The target is a toxin from the Bacteroidota/Chlorobiota group.

Target sequence: MAEYKLTNKAVEDISKIWDYTFEVWSENQADKYYDELISNCQEIAENPDLRKSYEGISKQLLGMKANRHIIFYRTLSESYVEITRILHERMDLKKRITE

Starting nanobody binder, numbered sequentially along the chain: QVQLVESGGGLVQAGGSLRLSCAASGFTFGRSMLGWYRQAPGKQRELVAAIIPRRKKWYADFVEGRFTISRGNAKNTVYLQMNSLSVEDTAVYYCATWYARSPYDDEYYWGQGTQVTVSS

Co-folded model of the target and the binder:
């Protein structure tokens, strides 16, 4: 089965996303969004070649949009990926436009 | 004020065990990530184990099933049970957490560290 692992920073990223979602919305929403991000990590592992290249940021870096975040990763082997970061795609740009 | 105080470090023979404790105060216990980091001389601090959202546990690859992170719900304490220790586990171990005030906030809270020394 295809596998993924989270780097130290990705573990921190997803945990901070949970905390922020909890603070702004609710525990239920934070759990739901966390589970969606984890599910998307598994989807990446299963189909790693179907995603966008972010080589302009870093060599061999790929990304998949998951709701409001981009899950960044690199392929370690044909069936194994490393999730490097999980970052908000549009922090403040949408906010500033609508204000 | 967030305070984190580690204890339980010491000198132990290779193959031995230690249990580290972190006493935490000044934040809502059990809300966010609580983690154990370590730093060997001349190396960067690295995450060893963490309790993450959904009451899940995360371990670095080098742990290889030898360590167990846990917390006492009736105590503001997080534990790291360390078994089958080797000399490569020699480091200062830190307990850490953070509190997210914004999506970009990286405010970490660290303890002072507890030394673990493994002799062969």
């Amino acid at each position: 089965m295809a596998e993924y692992k989270l780097t130290n920073k990705a573990v921190e990223d997803i945990s901070k996303i949970w905390d922020y979602t909890f603070e702004v919305w609710s525990e239920n929403q934070a759990d739901k969004y966390y589970d969606e991000l984890i599910s998307n990590c598994q989807e990446i592992a299963e189909n790693p070649d179907l995603r966008k290249s972010y080589e302009g940021i870093s060599k061999q870096l790929l990304g998949m949009k998951a709701n409001r975040h981009i899950i960044f990763y690199r392929t370690l082997s044909e069936s194994y990926v490393e999730i490097t970061r999980i970052l908000h795609e549009r922090m403040d740009l949408k906010k500033r436009i609508t204000e | 004020q967030v305070q984190l105080v580690e204890s339980g470090g010491g000198l132990v023979q290779a193959g031995g065990s230690l249990r580290l404790s972190c006493a935490a105060s000044g934040f809502t216990f059990g809300r966010s990530m609580l983690g154990w980091y370590r730093q060997a001389p001349g190396k960067q601090r690295e995450l060893v184990a963490a309790i993450i959202p959904r009451r899940k546990k995360w371990y670095a690859d080098f742990v290889e099933g030898r360590f167990t992170i846990s917390r006492g719900n009736a105590k503001n304490t997080v534990y790291l049970q360390m078994n089958s220790l080797s000399v490569e586990d020699t480091a200062v171990y830190y307990c850490a957490t953070w509190y997210a005030r914004s999506p970009y906030d990286d405010e970490y809270y660290w303890g002072q560290g507890t030394q673990v020394t493994v002799s062969s």

All structures and changes in binding described here are computational predictions, not experimental observations.

The first variant combines p.Arg31Trp, p.Trp98Asp and p.Ser102Ile, which likely make it a far looser binder than the starting design, the initial reference. In the reference, binder Arg31 forms a salt bridge with target Glu23, binder Trp98 lies against target Glu12, Ser15 and Lys16, and binder Ser102 only grazes target Tyr20. The variant cannot be placed reliably on the target. Replacing a large ring with a carboxylate near target Glu12 is a plausible cause, but the three effects are not separated.

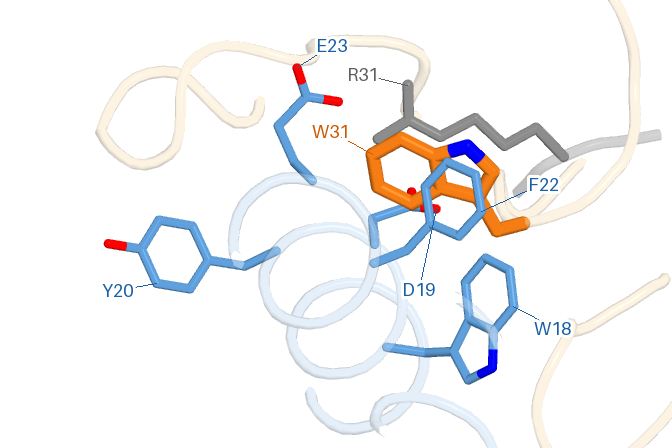
The p.Arg31Trp edit is overlaid on the reference pose, with the old side chain in gray, the new one in orange and target residues, including Phe22 and Glu23, in blue. The close-ups each come from a single predicted structure, whose polar contacts are dashed; the description keeps to bonds found in a majority of the models.

If p.Arg31Ser is made in the binder, predicted binding stays about level. The CDR1 arginine's contact with target Phe22 and its salt bridge to target Glu23 give way to a marginal contact with target Asp19. That salt bridge therefore appears dispensable, and the reference is unchanged.

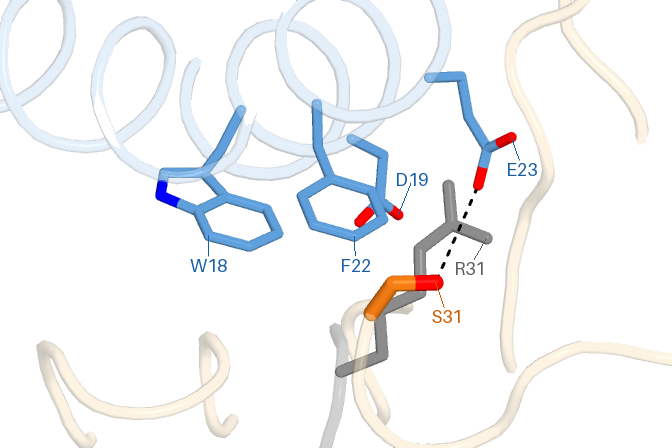
The p.Arg31Ser edit is shown with target Trp18, Asp19, Phe22 and Glu23.

The CDR3 edit p.Tyr108Trp is predicted to make the nanobody bind worse. Binder Tyr108 rests against target Glu12 and Lys16 and hydrogen bonds to the glutamate. Tryptophan is bulkier and lacks the hydroxyl, which may account for the loss in this background, although the variant yields no dependable pose to confirm it.

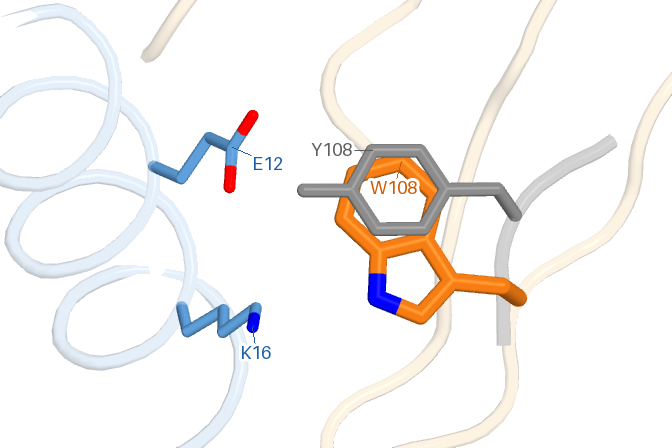
The p.Tyr108Trp edit is shown with target Glu12 and Lys16.

The binder with p.Ser32His is modelled as comparable to the reference. Binder Ser32 only brushes target Asp19, and histidine finds no stable partner. Elsewhere, binder Asp105 gains a salt bridge to target Arg96 while binder Arg54 loses contact with target Tyr34, changes that may offset each other. The edit is not retained.

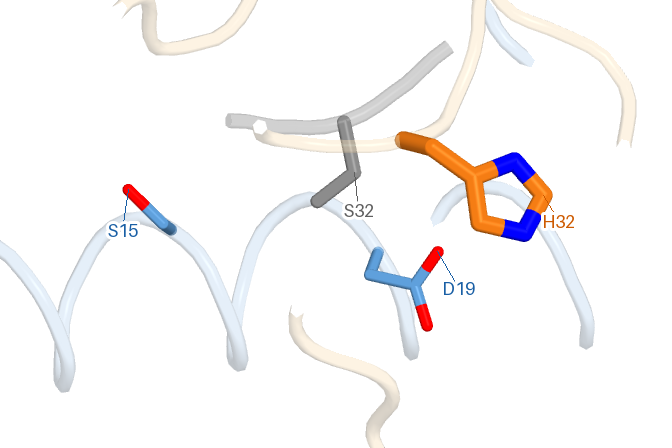
The p.Ser32His edit is shown with target Ser15 and Asp19.

With p.Ala100Val, p.Pro103Glu and p.Tyr108Trp together, predicted affinity improves, and this variant becomes the reference. Binder Ala100 scarcely reaches target Lys16, Asp19 and Tyr20, whereas the larger, branched valine sits against all three. Binder Glu103 keeps the proline's contact with target Tyr20 and extends to target His88. Binder Trp108 still covers target Glu12 and Lys16, without the tyrosine's hydrogen bond. Because p.Tyr108Trp alone is unfavorable, the gain probably depends on one or both of the other edits, which broaden the CDR3 contact surface.

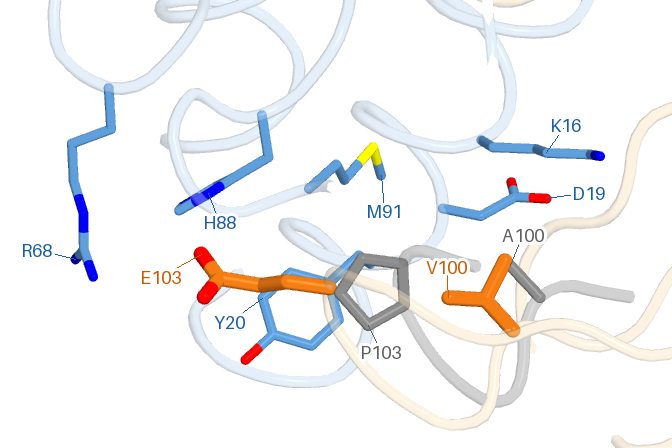
The p.Pro103Glu and p.Ala100Val edits are shown with target residues including Lys16, Asp19, Tyr20 and His88.

If p.Ser32Asp, p.Arg54Glu and p.Trp108Pro are applied, binding is expected to fall sharply. In the reference, binder Arg54 forms salt bridges with target Asp31 and Asp35, and binder Ser32 lies near target Asp19, so both new carboxylates would face like charges. Proline removes the ring covering target Glu12 and Lys16 and may distort the binder's backbone. Any of these could contribute; no reliable complex emerges, and the reference stands.

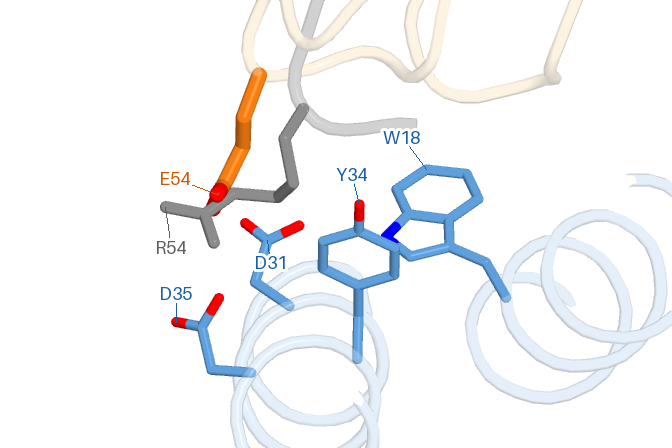
The p.Arg54Glu edit is shown with target Trp18, Asp31, Tyr34 and Asp35.

The edit p.Trp98Gln likely makes the binder neither tighter nor looser. Binder Trp98 contacts target Glu12, Ser15 and Lys16 and hydrogen bonds to target Asp19; glutamine keeps the lysine contact and bonds to the backbone of target Glu12. Binder Met33 gains contact with target Val11 and Glu12. Target Lys16 gains a hydrogen bond to the backbone of binder Tyr104 but loses its salt bridge with binder Asp106 and its contact with binder Trp108. These exchanges appear to balance, and the edit is not kept.

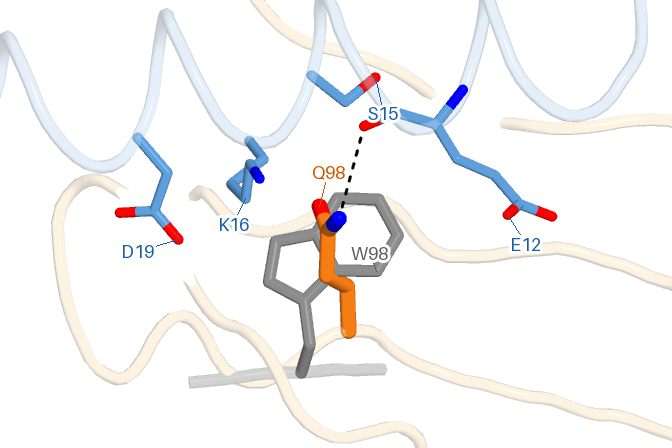
The p.Trp98Gln edit is shown with target Glu12, Ser15, Lys16 and Asp19.

If p.Asp106Tyr is made, computed binding stays about the same. Binder Asp106 forms a salt bridge with target Lys16, while tyrosine stays against that lysine and hydrogen bonds to its backbone. Binder Val100 loses its own contact with the lysine. The charge pair seems replaceable, but the reference keeps aspartate.

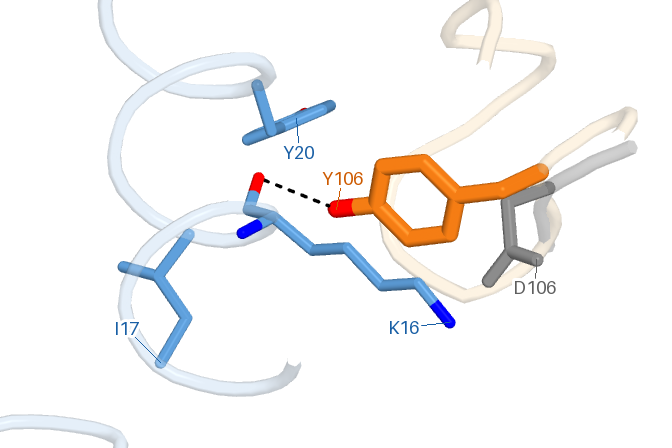
The p.Asp106Tyr edit is shown with target Lys16, Ile17 and Tyr20.

The CDR2 edit p.Arg54Gly makes the nanobody bind worse in the prediction. Arginine lies against target Asp31 and Tyr34 and pairs its charge with target Asp31 and Asp35. Glycine maintains none of these contacts, and neighboring binder Pro53 also loses target Tyr34. This acidic patch appears to favor a long, positive side chain, and arginine stays.

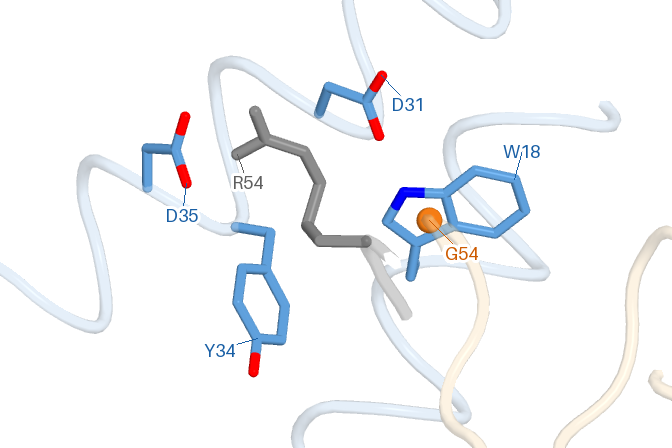
The p.Arg54Gly edit is shown with target Trp18, Asp31, Tyr34 and Asp35.

The binder with p.Trp58Tyr is predicted to be on a par with the reference. Binder Trp58 rests on target Asn8 and Val11; tyrosine preserves the valine contact and hydrogen bonds to the asparagine. Either aromatic residue seems to suit this site, and tryptophan is carried forward.

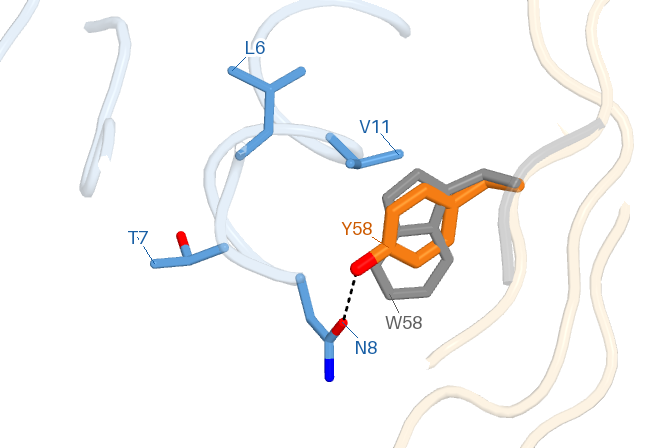
The p.Trp58Tyr edit is shown with target Leu6, Thr7, Asn8 and Val11.

With p.Arg31Val, p.Trp98Asp and p.Ser102Thr, predicted affinity is greatly diminished. In the current reference, binder Arg31 lies against target Trp18 and Phe22, and binder Ser102 makes only glancing contact with target Tyr20. The variant has no trustworthy pose and is set aside. It shares p.Trp98Asp with the first variant, which strengthens the suspicion that an acid between target Glu12 and Asp19 is repelled, although that edit is never tested alone.

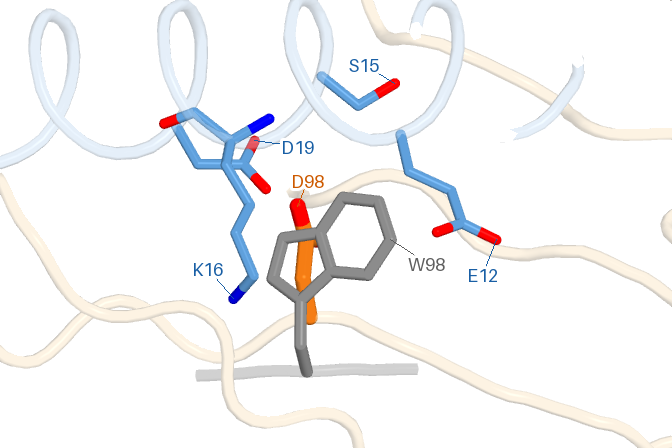
The p.Trp98Asp edit is shown with target Glu12, Ser15, Lys16 and Asp19.

If p.Arg54Lys, p.Glu103Val and p.Tyr104Asp are applied, binding is expected to stay roughly flat. Binder Lys54 keeps the salt bridge to target Asp35 but not to target Asp31. Binder Val103 contacts target Tyr20 and His88 as glutamate does, suggesting that charge is not essential there. Binder Tyr104 touches target His88, Arg90 and Met91 and bonds through its backbone to target Arg96, whereas aspartate retains only the methionine contact. Binder Met33 gains contact with target Glu12, but the contacts do not fully explain why the losses are tolerated. The reference is unchanged.

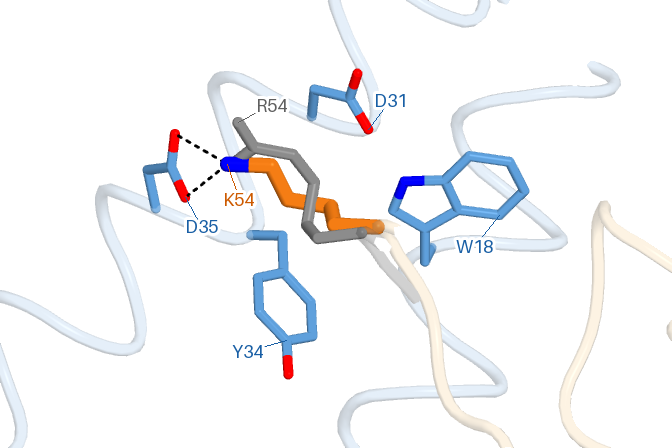
The p.Arg54Lys edit is shown with target Trp18, Asp31, Tyr34 and Asp35.

The edit p.Trp98Phe likely makes a far tighter binder, and this variant becomes the reference. Phenylalanine stays against target Ser15 and Lys16 but gives up tryptophan's contact with target Glu12 and hydrogen bond to target Asp19. Binder Met33 now reaches target Val11 and Glu12, and binder Trp58 hydrogen bonds to the backbone of target Leu6. The smaller ring may let the target helix seat more closely. Glutamine brings the same Met33 contacts without a gain, so keeping an aromatic face probably matters as well.

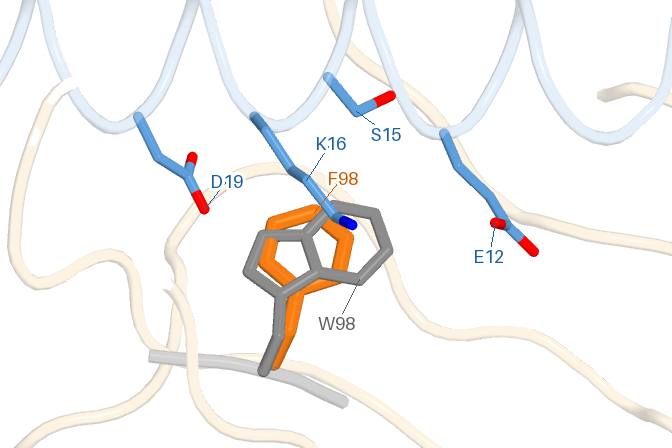
The p.Trp98Phe edit is shown with target Glu12, Ser15, Lys16 and Asp19.

If p.Pro53Ala is made, modelled binding holds about steady. Binder Pro53 contacts target Ser15, Trp18 and Tyr34, and alanine keeps the two aromatic partners. Binder Ile52 picks up target Ser15 and Tyr34, and binder Leu47 replaces binder Met33 against target Val11. These gains may compensate for binder Arg54 losing its salt bridge to target Asp31. Proline is retained.

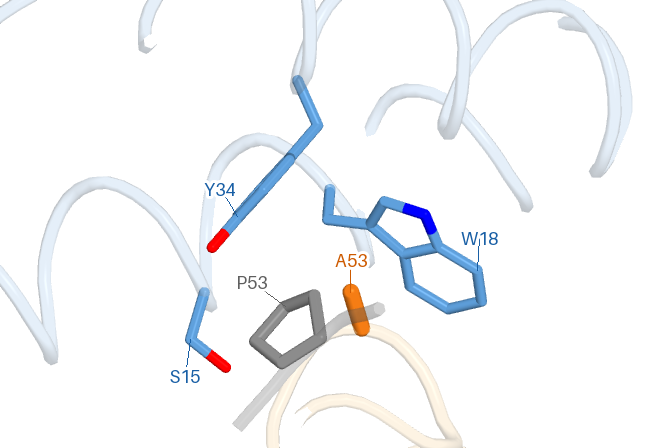
The p.Pro53Ala edit is shown with target Ser15, Trp18 and Tyr34.

The edit p.Arg54His is predicted to make the nanobody bind worse. Histidine still touches target Asp31 and Tyr34, but a hydrogen bond to that aspartate replaces the salt bridges to target Asp31 and Asp35. Binder Met33 also loses target Val11. Histidine is shorter and mostly neutral, so the result agrees with a preference for positive charge here, and arginine remains.

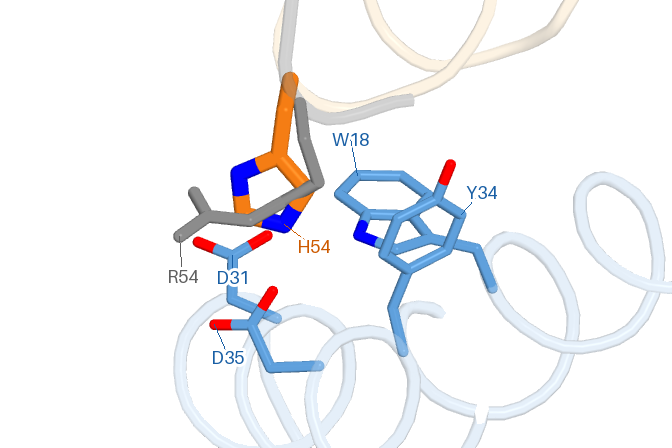
The p.Arg54His edit is shown with target Trp18, Asp31, Tyr34 and Asp35.

The binder with p.Pro53Val is computed to be weaker than the reference and is not kept. Like alanine, valine retains target Trp18 and Tyr34, loses target Ser15 and costs binder Arg54 its salt bridge to target Asp31. Here, however, no compensating contacts appear, perhaps because the branched side chain keeps neighboring residues from closing in.

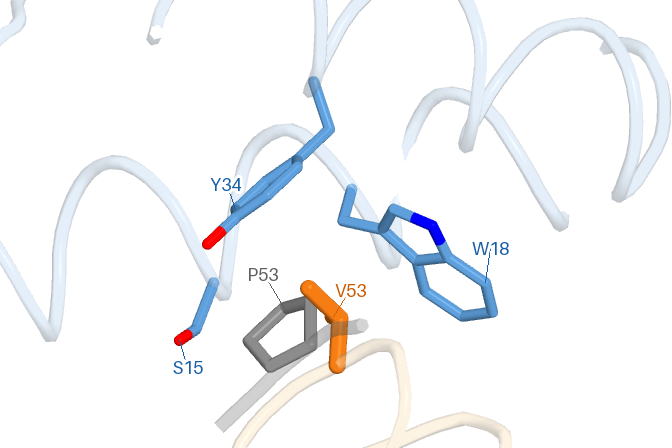
The p.Pro53Val edit is shown with target Ser15, Trp18 and Tyr34.

With p.Arg31Ile, p.Phe98Leu and p.Glu103Asp, predicted affinity falls far below the reference. Isoleucine replaces the long side chain lying on target Trp18 and Phe22, and leucine removes the aromatic face against target Ser15 and Lys16. Aspartate may be too short to reproduce the hydrogen bond that binder Glu103 now makes to target His88. No credible pose is obtained, and the loss cannot be assigned to one edit.

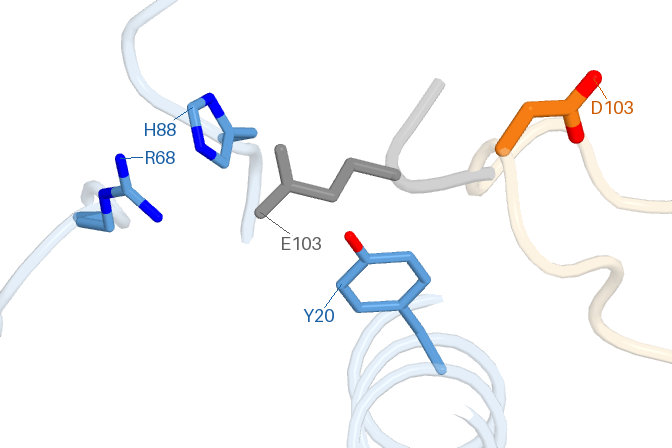
The p.Glu103Asp edit is overlaid on the reference pose, with target Tyr20, Arg68 and His88.

The best design overall carries p.Trp98Phe, p.Ala100Val, p.Pro103Glu and p.Tyr108Trp. It is predicted to bind far better than the starting design, and its interface is modelled with confidence.

Final sequence: QVQLVESGGGLVQAGGSLRLSCAASGFTFGRSMLGWYRQAPGKQRELVAAIIPRRKKWYADFVEGRFTISRGNAKNTVYLQMNSLSVEDTAVYYCATFYVRSEYDDEWYWGQGTQVTVSS

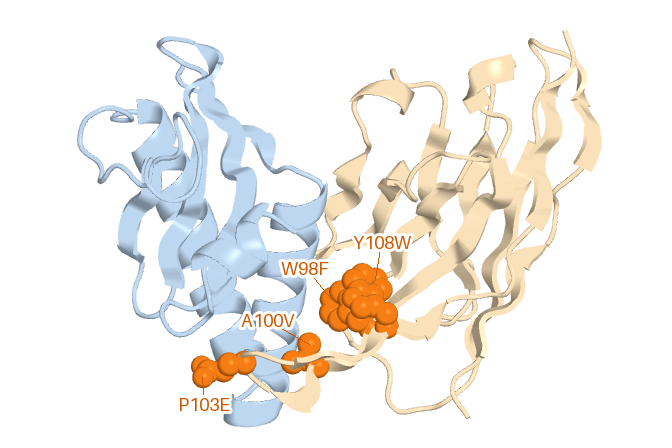
The whole final complex is shown with the target in pale blue, the binder in pale orange and the side chains that differ from the start as orange spheres.

The predictions favor a binder that closely covers the target's helical surface from Asn8 to Phe22. Binder position 98 does best with phenylalanine, a compact aromatic against target Ser15 and Lys16, with binder Met33 on target Val11 and Glu12. Binder Val100 and Glu103, introduced together with Trp108, extend the packing across target Tyr20 to His88. In the binder's CDR2, position 54 favors a long, positive side chain facing target Asp31 and Asp35, position 53 favors proline or alanine, and position 58 accepts tryptophan or tyrosine. The salt bridges made by binder Arg31 and Asp106 appear optional.

The predictions disfavor glycine or histidine at binder position 54, valine at 53, and tryptophan at 108 without the accompanying CDR3 edits. They also caution against acids at binder positions 32, 54 and 98, which face target carboxylates, although that evidence comes only from combined edits.